Mutants of a minibinder designed against a bacterial OsmC family protein

Target sequence: MVGTFGGALEARQIDASGGKLVGEAVGEVELEGNVLVLRRIHVKMRLQGAEAQRETVERVHGFYADNCPLYRSLKPAIAITTEVALDV

Starting binder sequence: GRTIKLSINLTFSDEAKSIVDKIEKVDKEMYDNPNKGASKVEFTIRIPYPNKEYDKAGALAAKELKKKGYYLLYLFFILVDDSVLKYLQ

In silico complex, binder last:
Amino acid sequence: MVGTFGGALEARQIDASGGKLVGEAVGEVELEGNVLVLRRIHVKMRLQGAEAQRETVERVHGFYADNCPLYRSLKPAIAITTEVALDV
Amino acid sequence: GRTIKLSINLTFSDEAKSIVDKIEKVDKEMYDNPNKGASKVEFTIRIPYPNKEYDKAGALAAKELKKKGYYLLYLFFILVDDSVLKYLQ
Repeated sequence: MVGTFGGALEARQIDASGGKLVGEAVGEVELEGNVLVLRRIHVKMRLQGAEAQRETVERVHGFYADNCPLYRSLKPAIAITTEVALDV
Repeated sequence: GRTIKLSINLTFSDEAKSIVDKIEKVDKEMYDNPNKGASKVEFTIRIPYPNKEYDKAGALAAKELKKKGYYLLYLFFILVDDSVLKYLQ
């Protein structure tokens, strides 16, 4: 997810390198009987950038996850959510 | 139930063994005593984009998780930090 988001930004001339893009993901695993089950994943991204980039960043954020093969494969079974904050 | 929180911050250092040891301890607490153990584990991973050293360290951590049979955490890791996939081939 984070790599796909960064790559899509850079394809649109938004620099995500050098620590400008950082992801923080939380995964929740629950014990269901004797079986560990991955239930929820939240991916939070922060991007250092400029206000002029906001519209493009929000547009990429709206579609990028569907370009992740594992996201598409797992989202029917795991609650996967994503957010981005642009630091100006 | 109780929630166990485990924070993982990948660095340039080789921390794959340390991550696995932390997870093995949590896994043992979950299974060895179900009447007293936690019902949920939260894993937090912080991922800088992109850096070859971080991506290689992430790939080593992922390989160790897979080798030890932590397939759900392996899956979580490669989903979130998909830049490591090119170092897992």

The site on the OsmC family protein comprised a strand running from Leu21 to Leu31, a neighbouring strand bearing Leu36, Leu38 and Ile41, the N-terminal helix, and a helical patch around Leu70. The 89-residue binder paired its second strand with the first of these strands and placed its third helix against the adjoining surface. All structures and binding effects described here were predicted by computation, and none was measured. Each mutant was made from, and compared with, the best design at that point, termed the template.

(1) The Y49G mutant seemed, in the prediction, to bind about as strongly as the template. Binder Tyr49, in a loop, had packed against target Val2, Gly3, Gly6, Glu10, Ala16 and Leu21 and hydrogen-bonded to Gly7 and Glu10. Glycine kept only the backbone hydrogen bond to target Leu21. The contacts did not explain why this loss was tolerated. Tyr49 was retained.

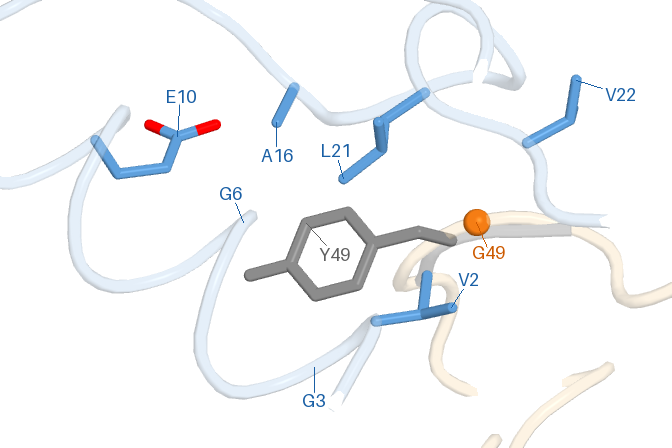
Y49G beside target Val2, Gly3, Gly6, Glu10, Ala16 and Leu21, with the old side chain gray, the new residue orange and target residues blue. The close-ups each come from a single predicted structure, whose polar contacts are dashed; the text follows the consensus of the predictions, so the two can differ.

(2) According to the model, Y49R/V80R likely diminished binding greatly. The mutant could not be placed reliably on the target and was set aside. Binder Val80, in the third helix, had packed against target Ala25 and made backbone hydrogen bonds to Met1 and Val2. A long, charged arginine may have fitted poorly there, but its effect could not be separated from that of Y49R.

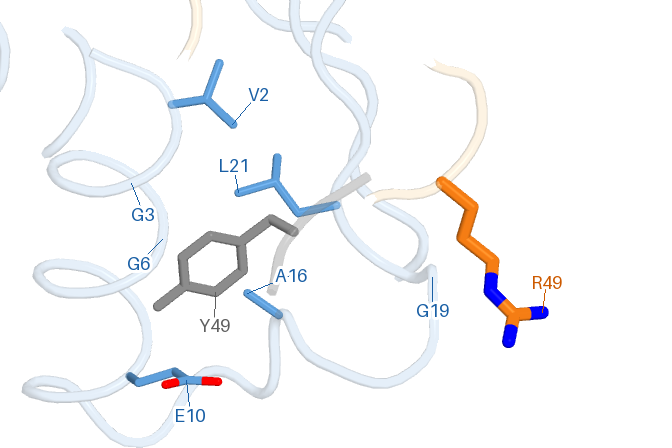
Y49R laid onto the template's pose, near target Val2, Gly3, Gly6, Glu10, Ala16 and Leu21.

(3) For D81N, predicted binding was steady. Neither aspartate nor asparagine made a persistent target contact from this binder loop, suggesting that the charge mattered little. The template was unchanged.

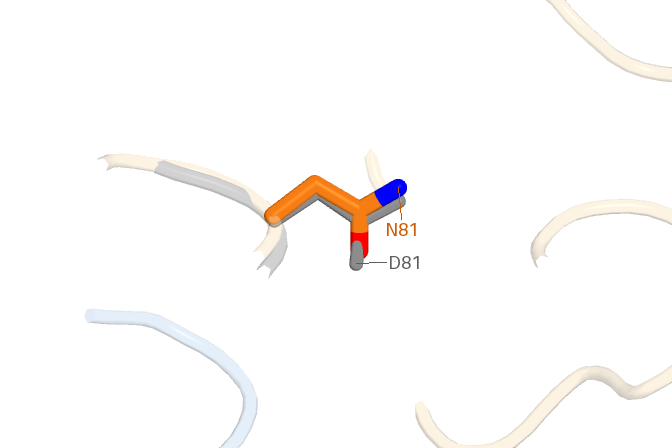
D81N, with no target residue close enough to be drawn.

(4) The S39K mutant appeared to match the template in computed affinity and was not adopted. Both residues at this binder loop position made a backbone hydrogen bond to target Leu31, an interaction that required no particular side-chain group.

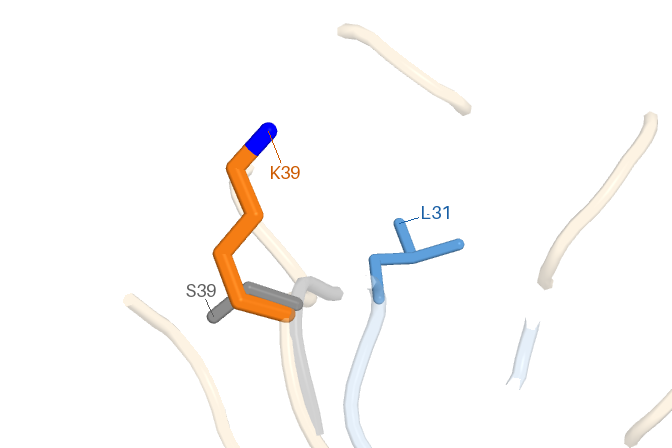
S39K beside target Leu31.

(5) The model indicated that F76L likely had no effect on binding. Binder Phe76, in the third helix, had lain against target Ala25, Val26, Gly27 and Ile41, of which leucine reached only Ile41. Elsewhere, binder Phe12 gained contact with target Gly18 and Gly19, and binder Phe43 with Gly27, while binder Ile47 lost target Val2. A smaller hydrophobic residue apparently sufficed, but Phe76 was kept.

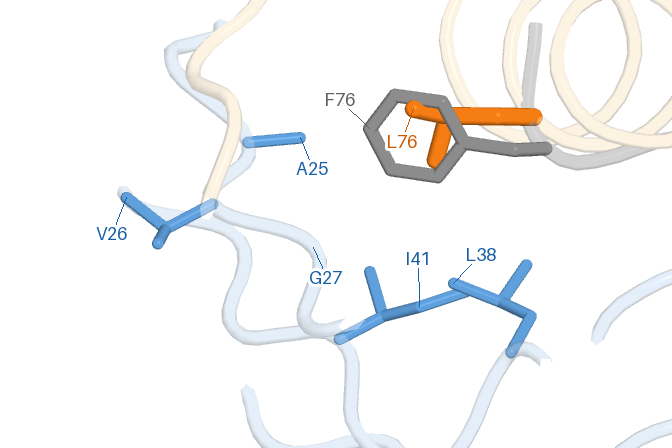
F76L with target Ala25, Val26, Gly27, Leu38 and Ile41.

(6) For F76Q, predicted binding was far lower. No dependable bound arrangement emerged, and the mutant was dropped. Since leucine had been tolerated, polarity was a likelier cause than loss of the ring: an amide buried against this nonpolar part of the target would give up water and find few hydrogen-bond partners.

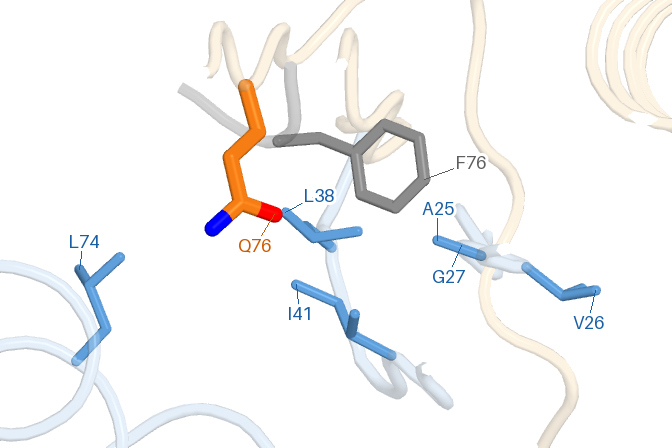
F76Q laid onto the template's pose, with target Ala25, Val26, Gly27, Leu38, Ile41 and Leu74.

(7) As modelled, the I45H mutant seemed to bind about as well as the template. Histidine preserved the backbone hydrogen bond from the binder's second strand to target Ala25, and binder Leu72 gained contact with target Val29. Position 45 appeared to contribute mainly through its backbone, and isoleucine stayed.

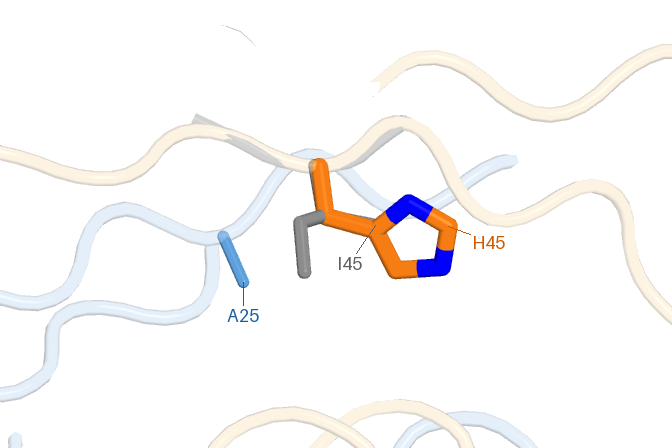
I45H opposite target Ala25.

(8) By the model's account, L79Y likely weakened binding. Binder Leu79, in the third helix, had packed against target Met1, Ile41, Leu70 and Tyr71. Tyrosine kept these contacts and the backbone bond to Met1, and also reached target Leu74 and Ile80. Binder Glu42 gained target Val26, while binder Tyr49 lost its hydrogen bond to target Glu10. The larger, hydroxyl-bearing side chain may have strained this hydrophobic pocket despite touching more of it. Leu79 was retained.

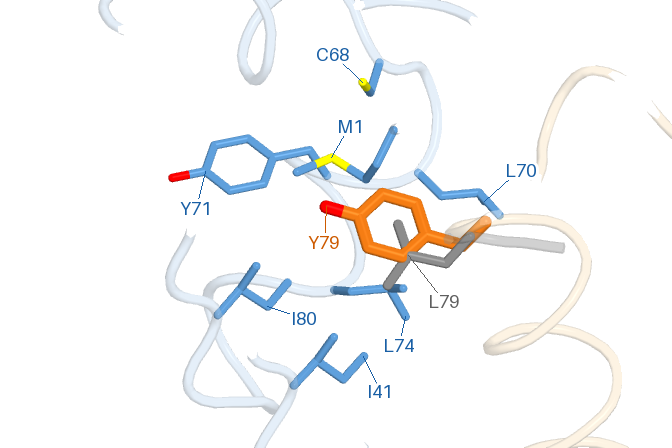
L79Y among target Met1, Ile41, Leu70, Tyr71, Leu74 and Ile80.

(9) For V41W/R46L, predicted binding was higher, and this mutant became the template. Both positions lay in the binder's second strand. Valine had made only a backbone hydrogen bond to target Val29, to which tryptophan added packing against Val29, Leu31 and Leu36. At position 46, contact shifted from target Val22 to Glu24. Binder Phe43 and Leu72 also gained target Gly27 and Val29, respectively. Burial of hydrophobic surface by the indole was a plausible cause, although this mutant alone could not apportion the gain.

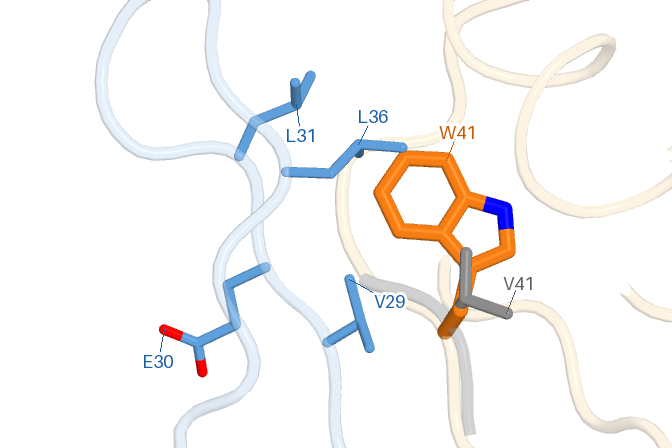
V41W with target Val29, Glu30, Leu31 and Leu36.

(10) The E42L mutant appeared equal to the template in predicted affinity. Binder Glu42, in the second strand, had touched target Val26 and lain near the like-charged Glu28, whereas leucine packed against Glu28. Removing the apparent repulsion brought no benefit, perhaps because solvent already screened it, and Glu42 remained.

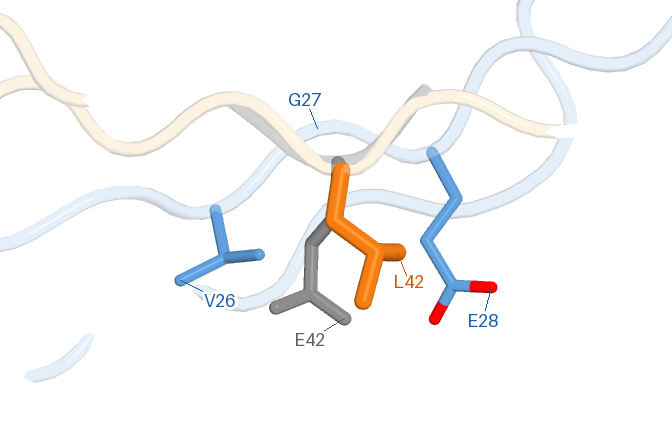
E42L opposite target Val26, Gly27 and Glu28.

(11) According to the model, Y49V/L72K likely reduced binding severely. The complex was too uncertain for contacts to be assigned, and neither mutation was kept. Binder Leu72, in the third helix, had rested on target Val29 and Leu36. Because glycine had been tolerated at binder position 49, a charge on this hydrophobic patch was the likelier cause, but a contribution from valine was not excluded.

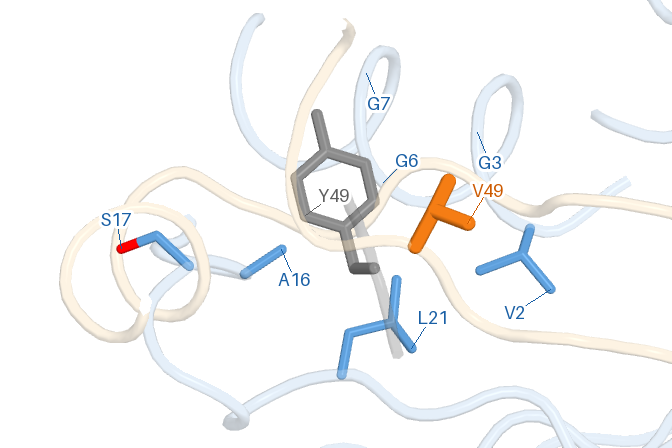
Y49V laid onto the template's pose, near target Val2, Gly3, Gly6, Gly7, Ala16 and Leu21.

(12) For P34F, computed binding was stronger, and the mutation was carried forward. Proline, in the binder's first helix, had made no lasting target contact, whereas phenylalanine reached target Leu31, probably extending the hydrophobic cover supplied by binder Trp41. Binder Lys40 also no longer lay near the like-charged target Arg40, while binder Phe43 and Leu79 lost contact with target Gly27 and Tyr71, respectively.

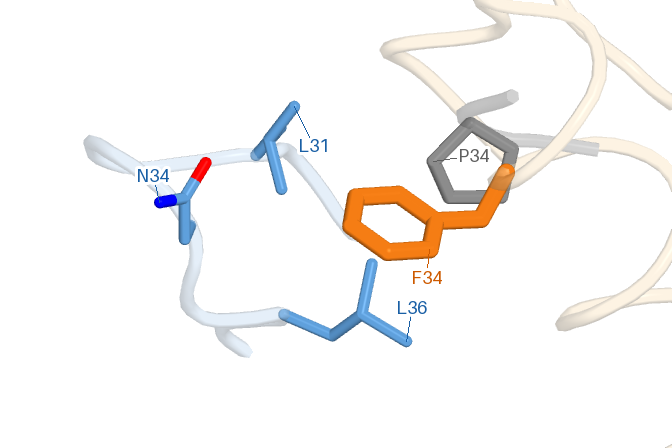
P34F with target Leu31, Asn34 and Leu36.

(13) The L46R mutant seemed, in the prediction, to bind about as strongly as the template. The restored arginine packed against target Glu24, as leucine had, and added a salt bridge without evident benefit. This reversal suggested that binder Trp41 had supplied most of the gain from V41W/R46L. Leu46 was kept.

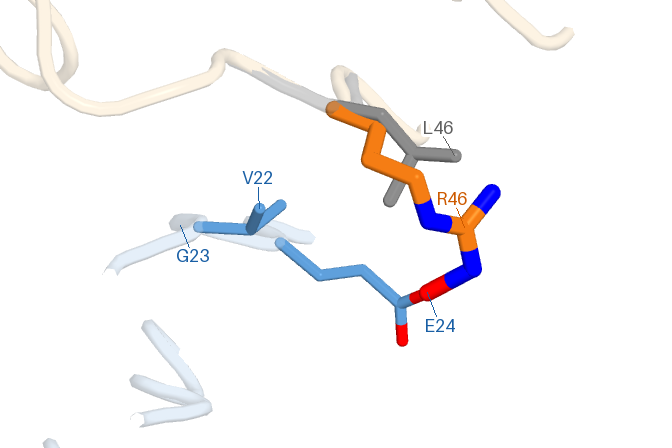
L46R opposite target Val22, Gly23 and Glu24.

(14) The model suggested that F43Y likely left binding unchanged. In the binder's second strand, tyrosine preserved both the backbone hydrogen bond to target Gly27 and the packing against Val29, while binder Tyr31 lost target Leu36. The added hydroxyl found no target partner, and the mutation was not adopted.

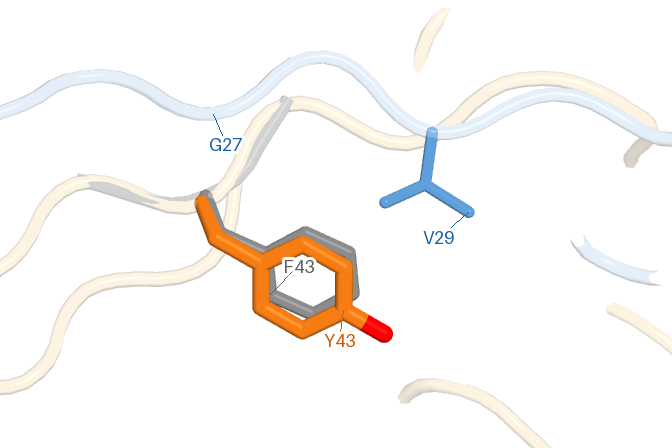
F43Y beside target Gly27 and Val29.

(15) For L72Y, predicted binding was much lower, and the template stood. Leucine had packed against target Val29, Leu36 and Leu38, but tyrosine only grazed the latter two, and binder Met30 lost target Leu36. A salt bridge from binder Lys40 to target Glu28 and contact between binder Phe43 and target Gly27 did not compensate. Together with Y49V/L72K, this suggested that the patch suited a compact, nonpolar side chain.

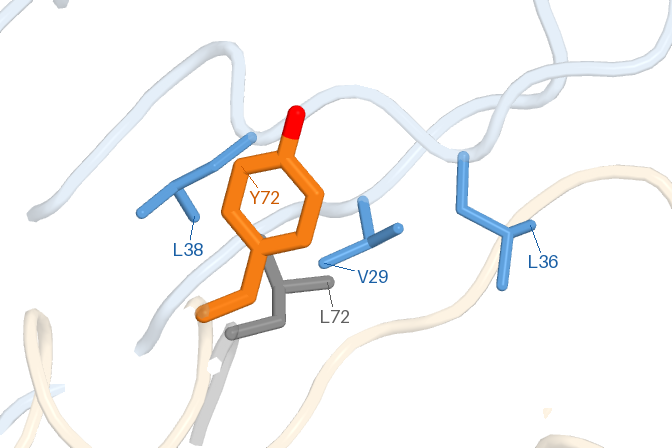
L72Y with target Val29, Leu36 and Leu38.

(16) As modelled, the F43I mutant appeared to bind more strongly than the template, which it replaced. Isoleucine kept the backbone bond to target Gly27 but gave up packing against Val29. Binder Met30, Phe34 and Leu72 gained target Val29, Leu36 and Val37, respectively, while binder Leu79 lost packing against target Met1. The smaller, β-branched residue may have favored the strand conformation and let its neighbours settle closer to the target.

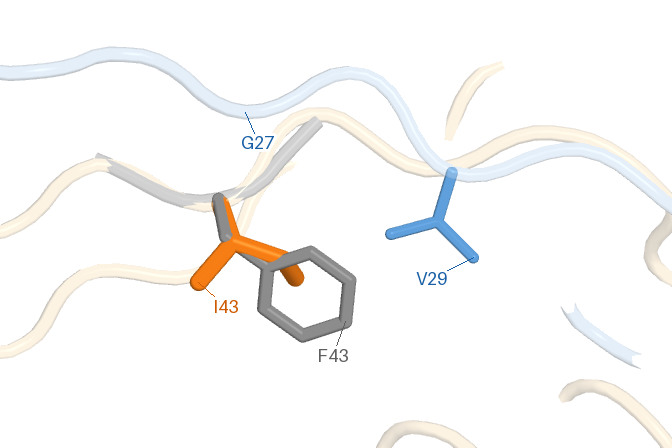
F43I beside target Gly27 and Val29.

(17) By the model's account, D82I likely diminished binding. Binder Asp82, in the fourth helix, had hydrogen-bonded to the backbone of target Met1, Gly3 and Thr4 and to the Thr4 side chain, whereas isoleucine merely brushed Met1. Binder Met30, Leu72 and Leu79 lost target Val29, Val37 and Ile41, respectively, although Leu79 regained Met1. The carboxylate probably capped the exposed amides at the start of the target helix, which a hydrocarbon could not do. Asp82 was retained.

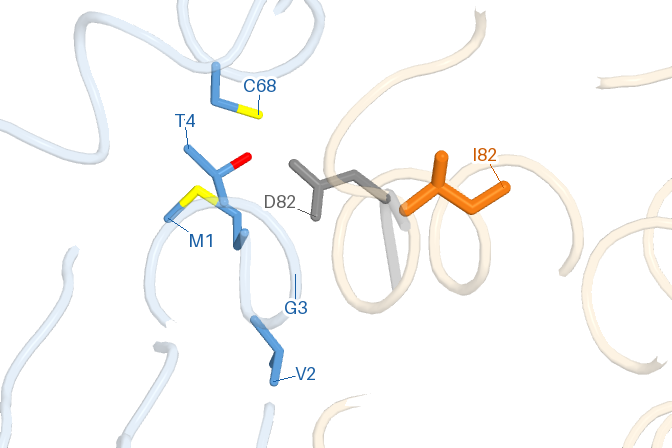
D82I with target Met1, Val2, Gly3, Thr4 and Cys68.

(18) For F12S, computed binding held steady. Binder Phe12, in a loop, had lain against target Gly18 and Gly19. Serine made no stable contact, and binder Met30 lost target Val29. The ring's contacts thus appeared dispensable, though the template was left as it was.

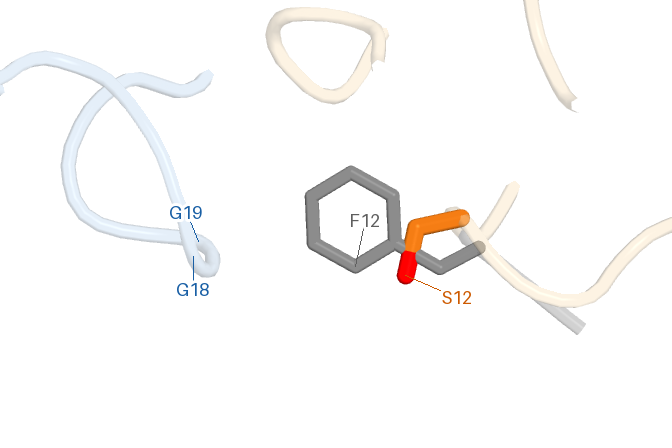
F12S near target Gly18 and Gly19.

(19) The P50G mutant seemed, in the prediction, to bind more tightly than the template and was adopted. Proline had made no sustained target contact from this binder loop, whereas glycine formed a backbone hydrogen bond with target Gly18. Binder Tyr49 gained a backbone bond to target Gly19 and packing against Ser17. Farther away, binder Leu79 regained target Met1 and binder Leu85 lost target Leu70. Glycine's flexibility and free amide probably allowed the two loops to pair.

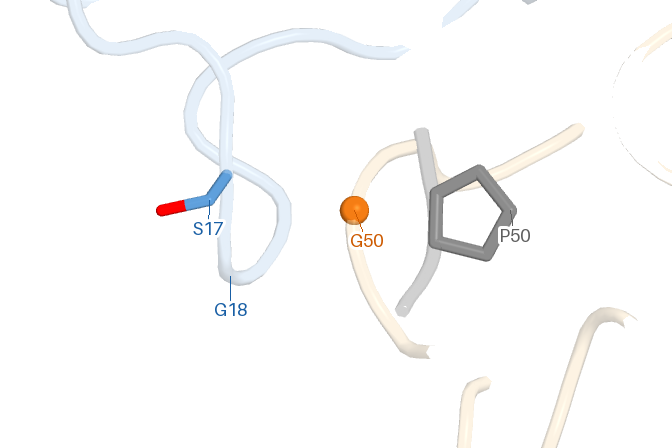
P50G near target Ser17 and Gly18.

The best design carried P34F/V41W/F43I/R46L/P50G. It was predicted to bind far better than the starting design, and its interface was modelled with confidence.

Final binder sequence: GRTIKLSINLTFSDEAKSIVDKIEKVDKEMYDNFNKGASKWEITILIPYGNKEYDKAGALAAKELKKKGYYLLYLFFILVDDSVLKYLQ

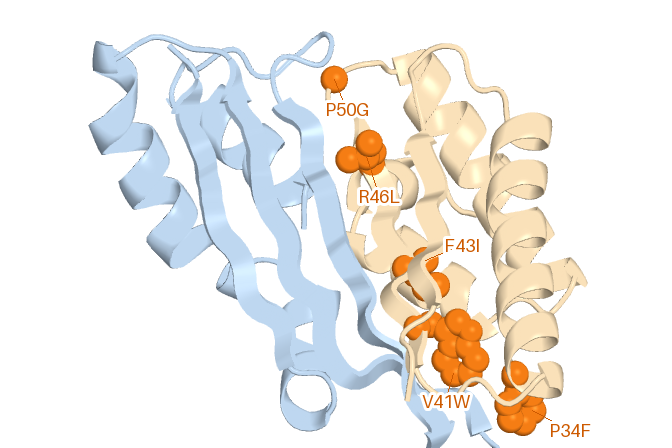
The whole final complex, with the target pale blue, the binder pale orange and side chains that differ from the start as orange spheres.

Overall, the predictions favored a binder that paired its backbone with the target strand through positions 39, 41, 43, 45, 47 and 49, with glycine at 50 extending the pairing to target Gly18. They favored large aromatic residues at binder positions 34 and 41, over target Leu31 and Leu36, and isoleucine rather than a ring at 43. In the binder's third helix, they preferred leucine at 72 and 79 and a hydrophobic residue, phenylalanine or leucine, at 76. Binder Val80 and Asp82 held the target's N terminus, where aspartate was preferred to isoleucine.

The predictions disfavored tyrosine at binder positions 72 and 79 and glutamine at 76. Positive charges at 72 and 80 were also suspect, although each was tested only alongside a mutation at 49. The single mutations tried at binder positions 12, 39, 42, 45, 46, 49 and 81 made little computed difference, so neither an added salt bridge nor extensive side-chain contact was by itself a guide to predicted affinity.